Mutations in an antibody Fv against a cyclic nucleotide-binding domain-containing protein

The target is a cyclic nucleotide-binding domain-containing protein: MFSQFRNKFPLTNEKWLEYTGYFNRVEIPAKTTLLEEGEISKKLFIIEKGCIRVWFNNNGKDLTTQFFFENQSVASIESFMKKIPSPVVVETIEPAIVWWIHKNDLDKILDEIKEIPELRERLINMLFERTFDYMKYFVSFIKDSPTQRYLNLIEERPQIIQRVPQHYIASYLGVTTVHLSRIKSKLLHNK

The starting Fv, with heavy (HC) and light (LC) chains each numbered sequentially: VH: QVELVQSGAEVKKPGESLKISCKGSGYTFTIHPIGWVRQAPGKGLEWMGIIDPSDGVTRYSPSFQGQVTISADKSISTAYLQWSSLKASDTAMYYCATIDMLAGVAEYWGQGTLVTVSS VL: DIALTQPASVSGSPGQSITISCTGTSSDTGDINDVSWYQQHPGKAPKLMIYDDSKRASGVSNRFSGSKSGNTASLTISGLQAEDEADYYCSSRVRYTKSIVFGGGTKLTVL

Co-folded model of the target and the binder:
């Protein structure tokens, strides 16, 4: 799993083995809750295989904030960092293989690597890029129609369209499954 | 249903070798690591070590490093605990258990193998 | 290295509530990771009761509850019954080695 990242981190082999040794590999069935809403997050997950959905219940409605796929990290970040109840659920939506690390162990790694200027800058840049991605999604939700948001998925994140069941896609777009079906039908009919 | 069935009780003399077994059924053997736990007569539980049957990687408690060998044969869904030279202090009950790595717990336990080492 | 300290014994009468403590020490940080609790009747294998500090294992009575504050975990058994008489072990995960550490165990006697 971690060998693909080895050259991105100028660490000794000893330090690399120590850090990767904090991670725990698990195989998990589809539809497994990794974190309940209201639970305090103690784990960060890295996906080797599968898809993880982040969602919350809004008065009986399931609303998806993000999908995560292979090689991505996922946690309820605010809950994880601040030790407060999670506003979201973290859940597998297909069979998954993940590596997880406990917050105490990750904090130790981050405390050590933040003292290394090159690694500190990589960390900062990774955080900004994640922020830019969420801001793009947020702006699109305000600016674009549901039809345009669906078209944006096809262009920019086709793996969601290919792998994710339709009802989760509808949840992510903030529309009903009936509305999503109508959007798809209209697009095929007009071309 | 997950089940771990251990080999039968053993009576041995100091200096003899021994290999005891733990056979898993009711699940895909390579998904869950197998841990070994010792319990001396009238004493508490002691963690010995763990094996991941998918790649054969073992980790030992410092107290047992070099004292025992943990192994597995995934083709027959069986883990092993082995001594090259038994001591009287090895007299104990030995349990195997499946380890749920997400929760960090010993979830399903074998029935135990009593090993008695006396002259 | 984490060491887990439990009282050697506790006792209670039927219907009472009792609490078993588990206090950790660490040569690294002093914090314990995600405590679990096991019940062991004489001559039987241990049974997982509580994991992740407070979550009950499948099939475990709601009379059993777990909590943790700082480096001390607690197992509480309410409505004590004769069948609860057993040895109880807390455990925690050692960080890097993926090992489990057990406390010394607590013998619960139901009077």
């Amino acid at each position: 799993m971690f060998s693909q990242f080895r050259n991105k981190f100028p660490l000794t082999n000893e330090k690399w083995l120590e850090y990767t040794g904090y991670f725990n590999r698990v195989e998990i069935p589809a539809k497994t809750t990794l974190l309940e809403e209201g639970e305090i997050s103690k784990k960060l997950f890295i996906i080797e295989k599968g898809c993880i959905r982040v969602w919350f219940n809004n008065n009986g409605k399931d609303l998806t904030t993000q999908f995560f796929f292979e090689n991505q990290s996922v946690a309820s970040i605010e809950s994880f960092m601040k030790k407060i109840p999670s506003p979201v659920v973290v859940e597998t939506i297909e069979p998954a293989i993940v590596w997880w690390i406990h917050k105490n162990d990750l904090d130790k790694i981050l405390d050590e690597i933040k003292e290394i200027p090159e690694l500190r800058e990589r960390l900062i840049n990774m955080l900004f890029e994640r922020t830019f991605d969420y801001m793009k999604y947020f702006v699109s939700f305000i600016k674009d129609s549901p039809t345009q948001r669906y078209l944006n998925l096809i262009e920019e994140r086709p793996q969601i369209i290919q792998r994710v069941p339709q009802h989760y896609i509808a949840s992510y777009l903030g529309v009903t499954t009936v509305h999503l079906s109508r959007i798809k039908s209209k697009l095929l009919h007009n071309k | 249903q997950v089940e771990l069935v251990q080999s039968g009780a053993e009576v041995k003399k100091p200096g003899e070798s021994l290999k005891i077994s733990c056979k898993g059924s009711g699940y895909t053997f390579t998904i869950h690591p197998i841990g070994w736990v010792r319990q001396a007569p009238g004493k508490g539980l002691e963690w010995m070590g763990i094996i991941d049957p998918s790649d054969g990687v073992t980790r030992y408690s410092p107290s047992f490093q070099g004292q025992v060998t943990i192994s597995a044969d995934k083709s027959i869904s069986t883990a092993y605990l082995q001594w090259s030279s038994l001591k009287a202090s090895d007299t104990a009950m030995y349990y195997c258990a499946t380890i749920d790595m997400l929760a960090g717990v010993a979830e399903y336990w074998g029935q135990g193998t009593l090993v008695t080492v006396s002259s | 290295d984490i060491a887990l300290t439990q009282p050697a014994s506790v006792s209670g009468s039927p219907g009472q509530s009792i609490t078993i403590s588990c206090t950790g020490t660490s040569s690294d940080t002093g914090d314990i990771n995600d405590v679990s609790w096991y019940q062991q009747h004489p001559g039987k294998a241990p049974k997982l009761m509580i994991y992740d500090d407070s979550k009950r294992a499948s099939g475990v009575s709601n009379r059993f509850s777990g909590s943790k504050s700082g480096n001390t975990a607690s197992l509480t058994i309410s409505g004590l019954q004769a069948e609860d008489e057993a040895d109880y072990y807390c455990s925690s995960r050692v960080r890097y080695t993926k090992s489990i550490v057990f406390g010394g165990g607590t013998k619960l006697t139901v009077l």

All structures and binding outcomes here are computed predictions, not laboratory measurements.

Q: HC Leu102, in CDR-H3, rests against the target's strand residues Lys43, Phe45 and Trp100. What would you expect if HC L102D were applied?

A: Expect much weaker binding, probably. The variant cannot be placed reliably on the target. Aspartate likely pays heavily for burying its charge against an aromatic surface that suits leucine. The starting design remains the reference, our best so far.

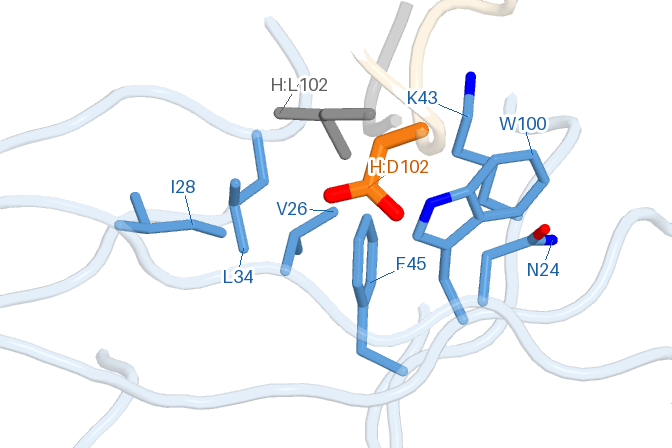
HC L102D overlaid on the reference pose near target Lys43, Phe45 and Trp100, with the old side chain gray, the new one orange and target residues blue. These views use one predicted model apiece and draw its polar contacts as dashes; some don't hold up in repeat predictions, and the text doesn't count them.

Q: LC Asp34, in CDR-L1, only grazes target Lys43 and His102. Suppose LC D34S were present. Would this become a poorer binder?

A: Yes, a poorer one is predicted, and no dependable bound structure emerges. Charges attract without close contact, so serine may forfeit a pull toward the nearby lysine. Aspartate stays.

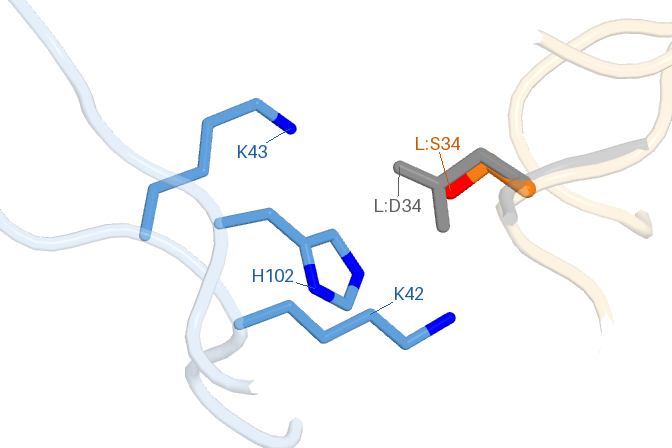
LC D34S overlaid on the reference pose, with target Lys42, Lys43 and His102.

Q: HC Ile31, in CDR-H1, just brushes target Glu27. How would you characterise the impact of HC I31V on the bound state?

A: Its predicted stability is essentially unaltered. Valine makes no lasting contact, while HC Leu102 gains a backbone hydrogen bond to target Lys43. Isoleucine's extra carbon seems to matter little here, and the reference is unchanged.

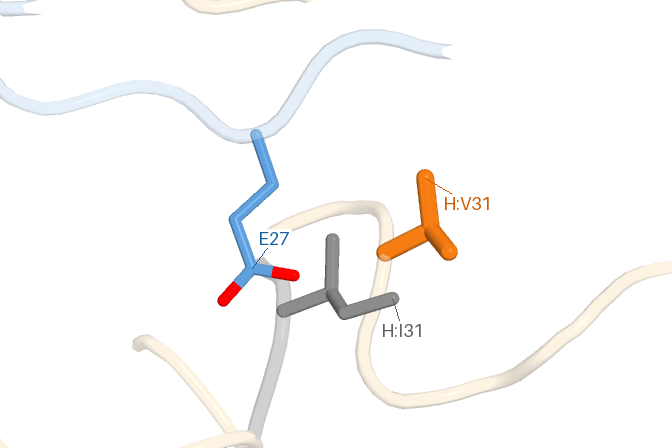
HC I31V beside target Glu27.

Q: LC Arg95, in CDR-L3, lies against Asp105 on a target helix and forms a salt bridge with it, while sitting near the target's positive Lys108. Might the LC R95S variant be expected to bind more poorly?

A: No; it is predicted to bind better. Serine hydrogen-bonds to target Asp105, plausibly keeping a polar link while shedding bulk and the repulsion from Lys108. A salt bridge has to be judged together with its neighbours. This mutation enters the reference.

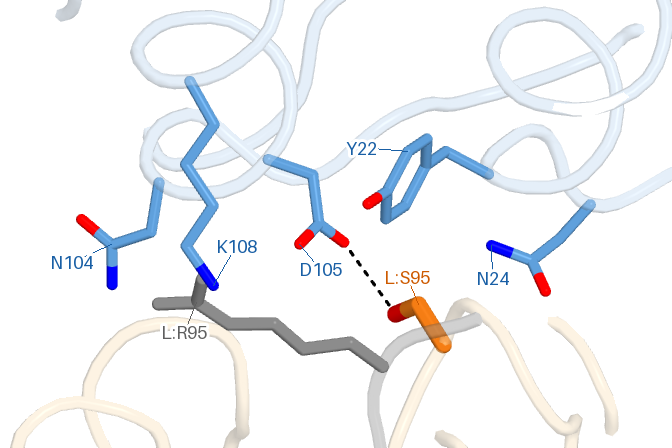
LC R95S with target Tyr22, Asp105 and Lys108.

Q: In the new reference, LC Asp34 lightly touches target Lys42 and His102. Is this binder improved by LC D34R?

A: It appears not; predicted binding worsens sharply, and the mutation is dropped. The bound arrangement is uncertain, but arginine would bring a bulky positive group toward target Lys42 and Lys43, probably turning attraction into repulsion.

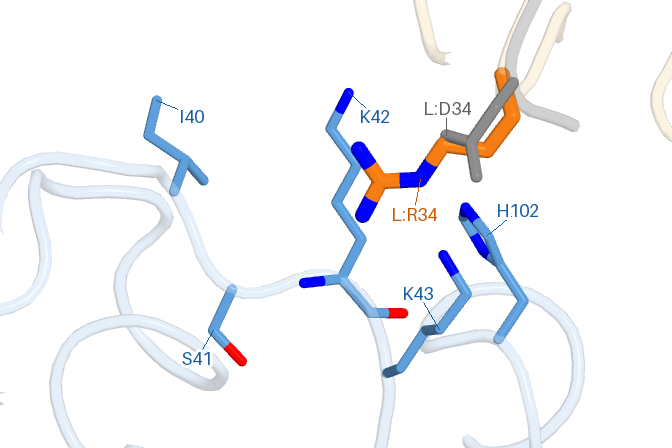
LC D34R overlaid on the reference pose, near target Lys42, Lys43 and His102.

Q: LC Asp34, at the fringe of target Lys42 and His102, has a neutral counterpart in asparagine. How does LC D34N alter the interaction?

A: The computed interaction is diminished. Asparagine skims target Lys43, Trp100 and His102, and neighbouring LC Asn33 settles against His102. Since the side chain's shape is nearly preserved, the missing charge is the likely cause. The reference keeps aspartate.

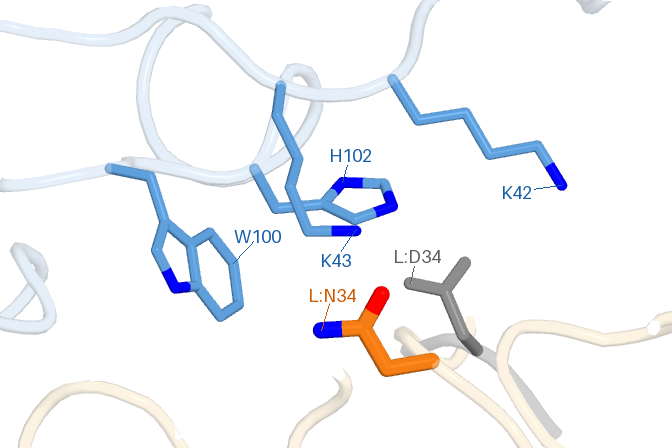
LC D34N among target Lys42, Lys43, Trp100 and His102.

Q: Take the same aspartate, with its glancing contacts to target Lys42 and His102. What would you expect from LC D34K?

A: Expect far weaker binding than the reference, which stands. No trustworthy placement is found for this variant. Neutral replacements hurt and positive ones hurt more, a pattern suggesting that the target's lysines call for a negative partner here.

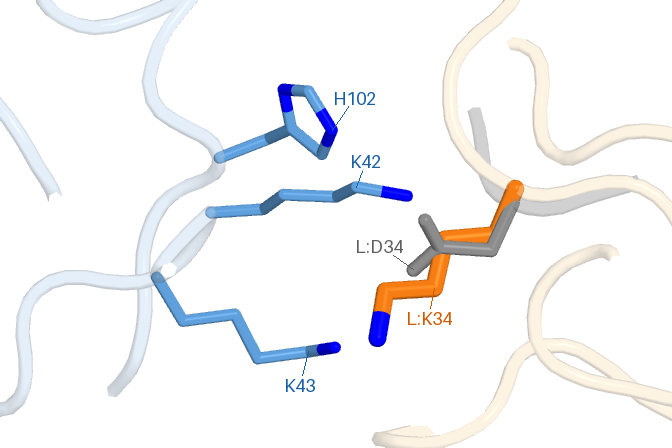
LC D34K overlaid on the reference pose, beside target Lys42, Lys43 and His102.

Q: HC Leu102 still nestles against target Lys43, Phe45 and Trp100. Suppose HC L102N were present. Would the Fv become a poorer binder?

A: Yes, a much poorer one by prediction, with no well-defined bound position. Asparagine is uncharged, so charge alone is unlikely to explain the aspartate result in the first round. Both mutations probably sacrifice hydrophobic packing. Leucine is retained.

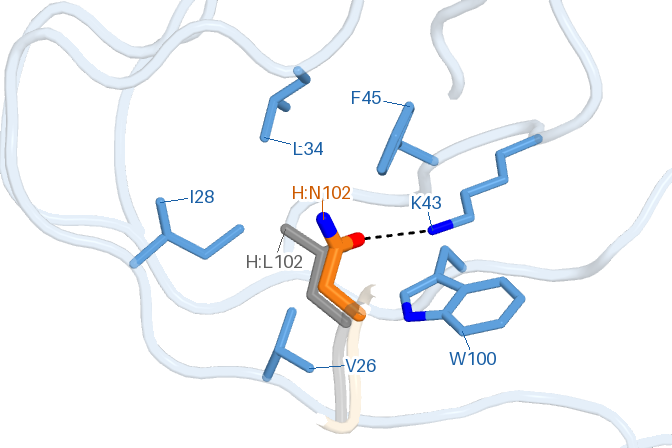
HC L102N with target Val26, Leu34, Lys43, Phe45 and Trp100.

Q: LC Lys98, in CDR-L3, hydrogen-bonds to the backbone of target Gly21 and Phe23, where a helix gives way to a loop. How would you characterise the impact of LC K98I on the bound state?

A: The modelled bound state is greatly destabilised, and its geometry becomes unclear. Lysine's long, charged side chain suits the exposed carbonyls at a helix end. Isoleucine's cannot donate hydrogen bonds, which likely explains the loss. Lysine stays.

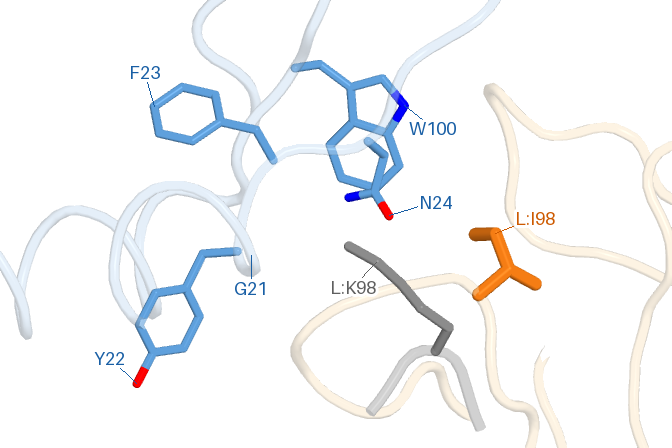
LC K98I near target Gly21, Phe23 and Asn24.

Q: LC Ser95 hydrogen-bonds to target Asp105. Is the binder improved by LC S95L?

A: It appears not; computed binding worsens, so serine remains. Leucine leans on target His102 and Asn104, and HC Met101 gains contact with target Asn24. The added packing apparently does not make up for putting a larger, nonpolar group in polar surroundings.

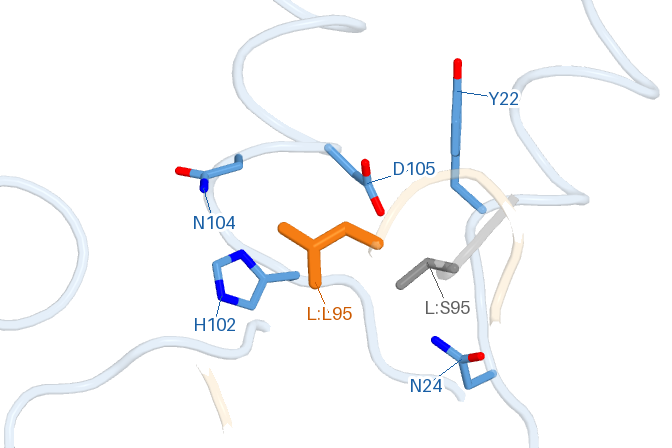
LC S95L with target His102, Asn104 and Asp105.

Q: HC Ser54, in CDR-H2, has no persistent contact with the target. How does HC S54R alter the interaction?

A: The predicted interaction is enhanced, and the mutation joins LC R95S in the reference. The new arginine lies against Arg25 on a target strand, although both are positive. Arginines can stack their flat guanidinium groups, so packing may outweigh repulsion, though the contacts alone do not settle this.

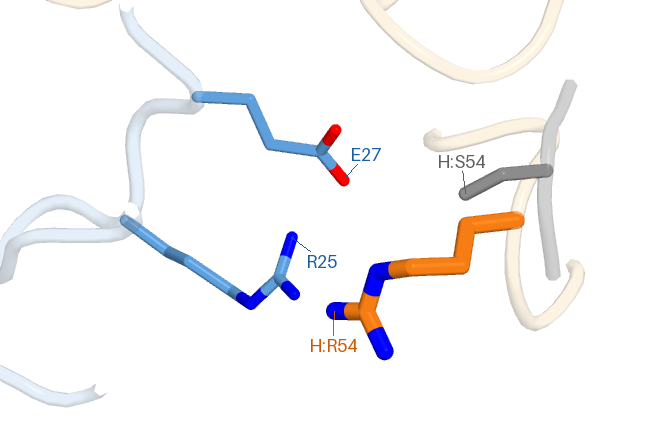
HC S54R beside target Arg25 and Glu27.

Q: LC Ser95 keeps its hydrogen bond to target Asp105 in this reference. Might the LC S95M variant be expected to bind more poorly?

A: Yes, poorer binding is expected. Methionine rests on target Asn104 and gives up the hydrogen bond. Serine has now outperformed arginine, leucine and methionine, which suggests a site suited to something small and polar. It stays in place.

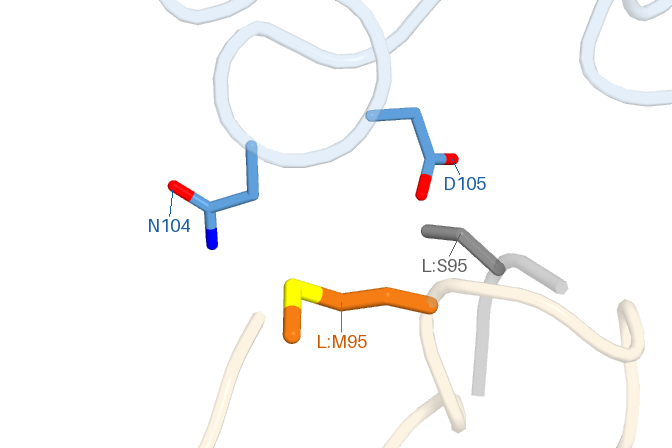
LC S95M near target Asn104 and Asp105, with the reference overlaid on the variant's pose.

Q: LC Arg93, in CDR-L3, hydrogen-bonds to target Asn24 and lies against target Trp100. What would you expect if LC R93F were applied?

A: Expect much stronger binding, probably. Phenylalanine keeps the contact with Trp100 without the hydrogen bond. Elsewhere, HC Leu102 reaches target Leu34, LC Asp34 gains a salt bridge to target Lys43, and LC Ser95 loses its bond to target Asp105 while meeting target Tyr22. An aromatic ring is plausibly a better partner for tryptophan, and removing a positive charge near this lysine-bearing face may help the neighbours settle. The variant becomes the reference.

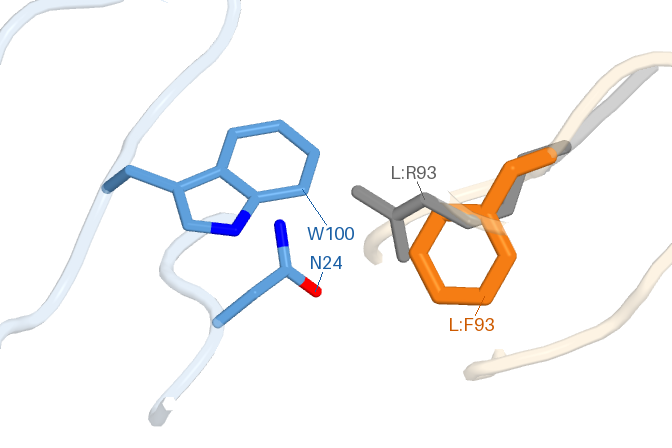
LC R93F with target Asn24 and Trp100.

Q: HC Ile31 still makes only a faint contact with target Glu27. Suppose HC I31T were present. Would this be a poorer binder?

A: No, it is predicted to be about as good as before. Threonine touches Glu27 just as faintly. With valine also making little difference, the position seems peripheral, and the reference keeps isoleucine.

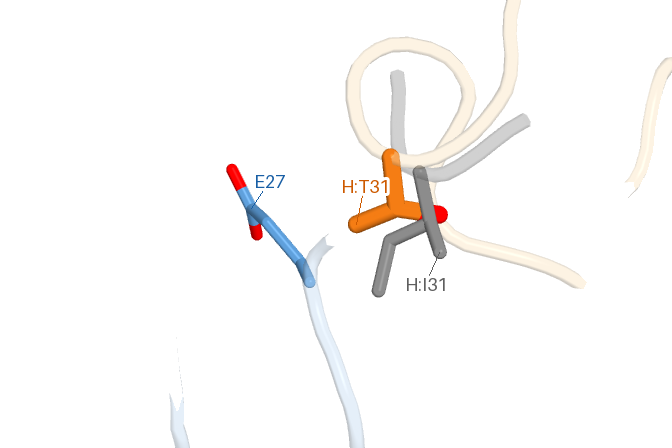
HC I31T beside target Glu27.

The best design overall carries HC S54R, LC R93F and LC R95S, and is predicted to bind far better than the start: VH: QVELVQSGAEVKKPGESLKISCKGSGYTFTIHPIGWVRQAPGKGLEWMGIIDPRDGVTRYSPSFQGQVTISADKSISTAYLQWSSLKASDTAMYYCATIDMLAGVAEYWGQGTLVTVSS VL: DIALTQPASVSGSPGQSITISCTGTSSDTGDINDVSWYQQHPGKAPKLMIYDDSKRASGVSNRFSGSKSGNTASLTISGLQAEDEADYYCSSFVSYTKSIVFGGGTKLTVL

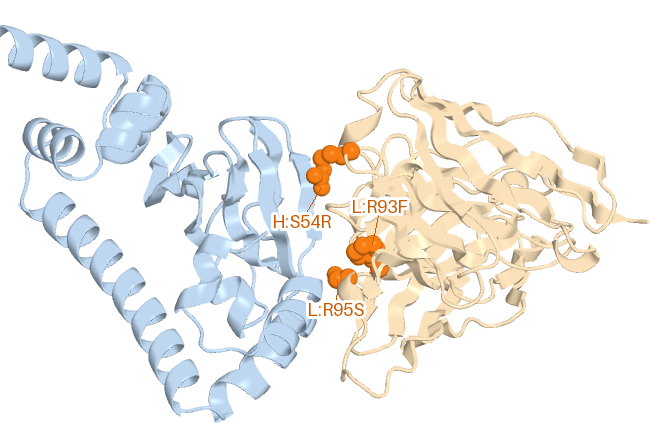
The final complex, with the target pale blue, the binder pale orange and side chains that differ from the start as orange spheres.

What, then, does this target want? The predictions favor hydrophobic side chains against its strands: leucine at HC 102 on target Val26, Leu34, Lys43 and Phe45, and phenylalanine at LC 93 on target Trp100. Around these they favor aspartate at LC 34, paired with target Lys42 and Lys43, and lysine at LC 98, bonded to the backbone of target Gly21 and Phe23. Arginine at HC 54 adds packing against target Arg25. LC 95 does best with a small polar serine, which ends up touching target Tyr22 and hydrogen-bonding to Asn24.

HC Met101 and LC Asn33, Asp53, Lys55 and Tyr96 also line the modelled interface, though no round tests them, while HC 31 tolerates valine or threonine. The predictions argue against polar residues at HC 102, neutral or especially positive ones at LC 34, bulky ones at LC 95, and trading the hydrogen-bond donor at LC 98 for a hydrophobic side chain.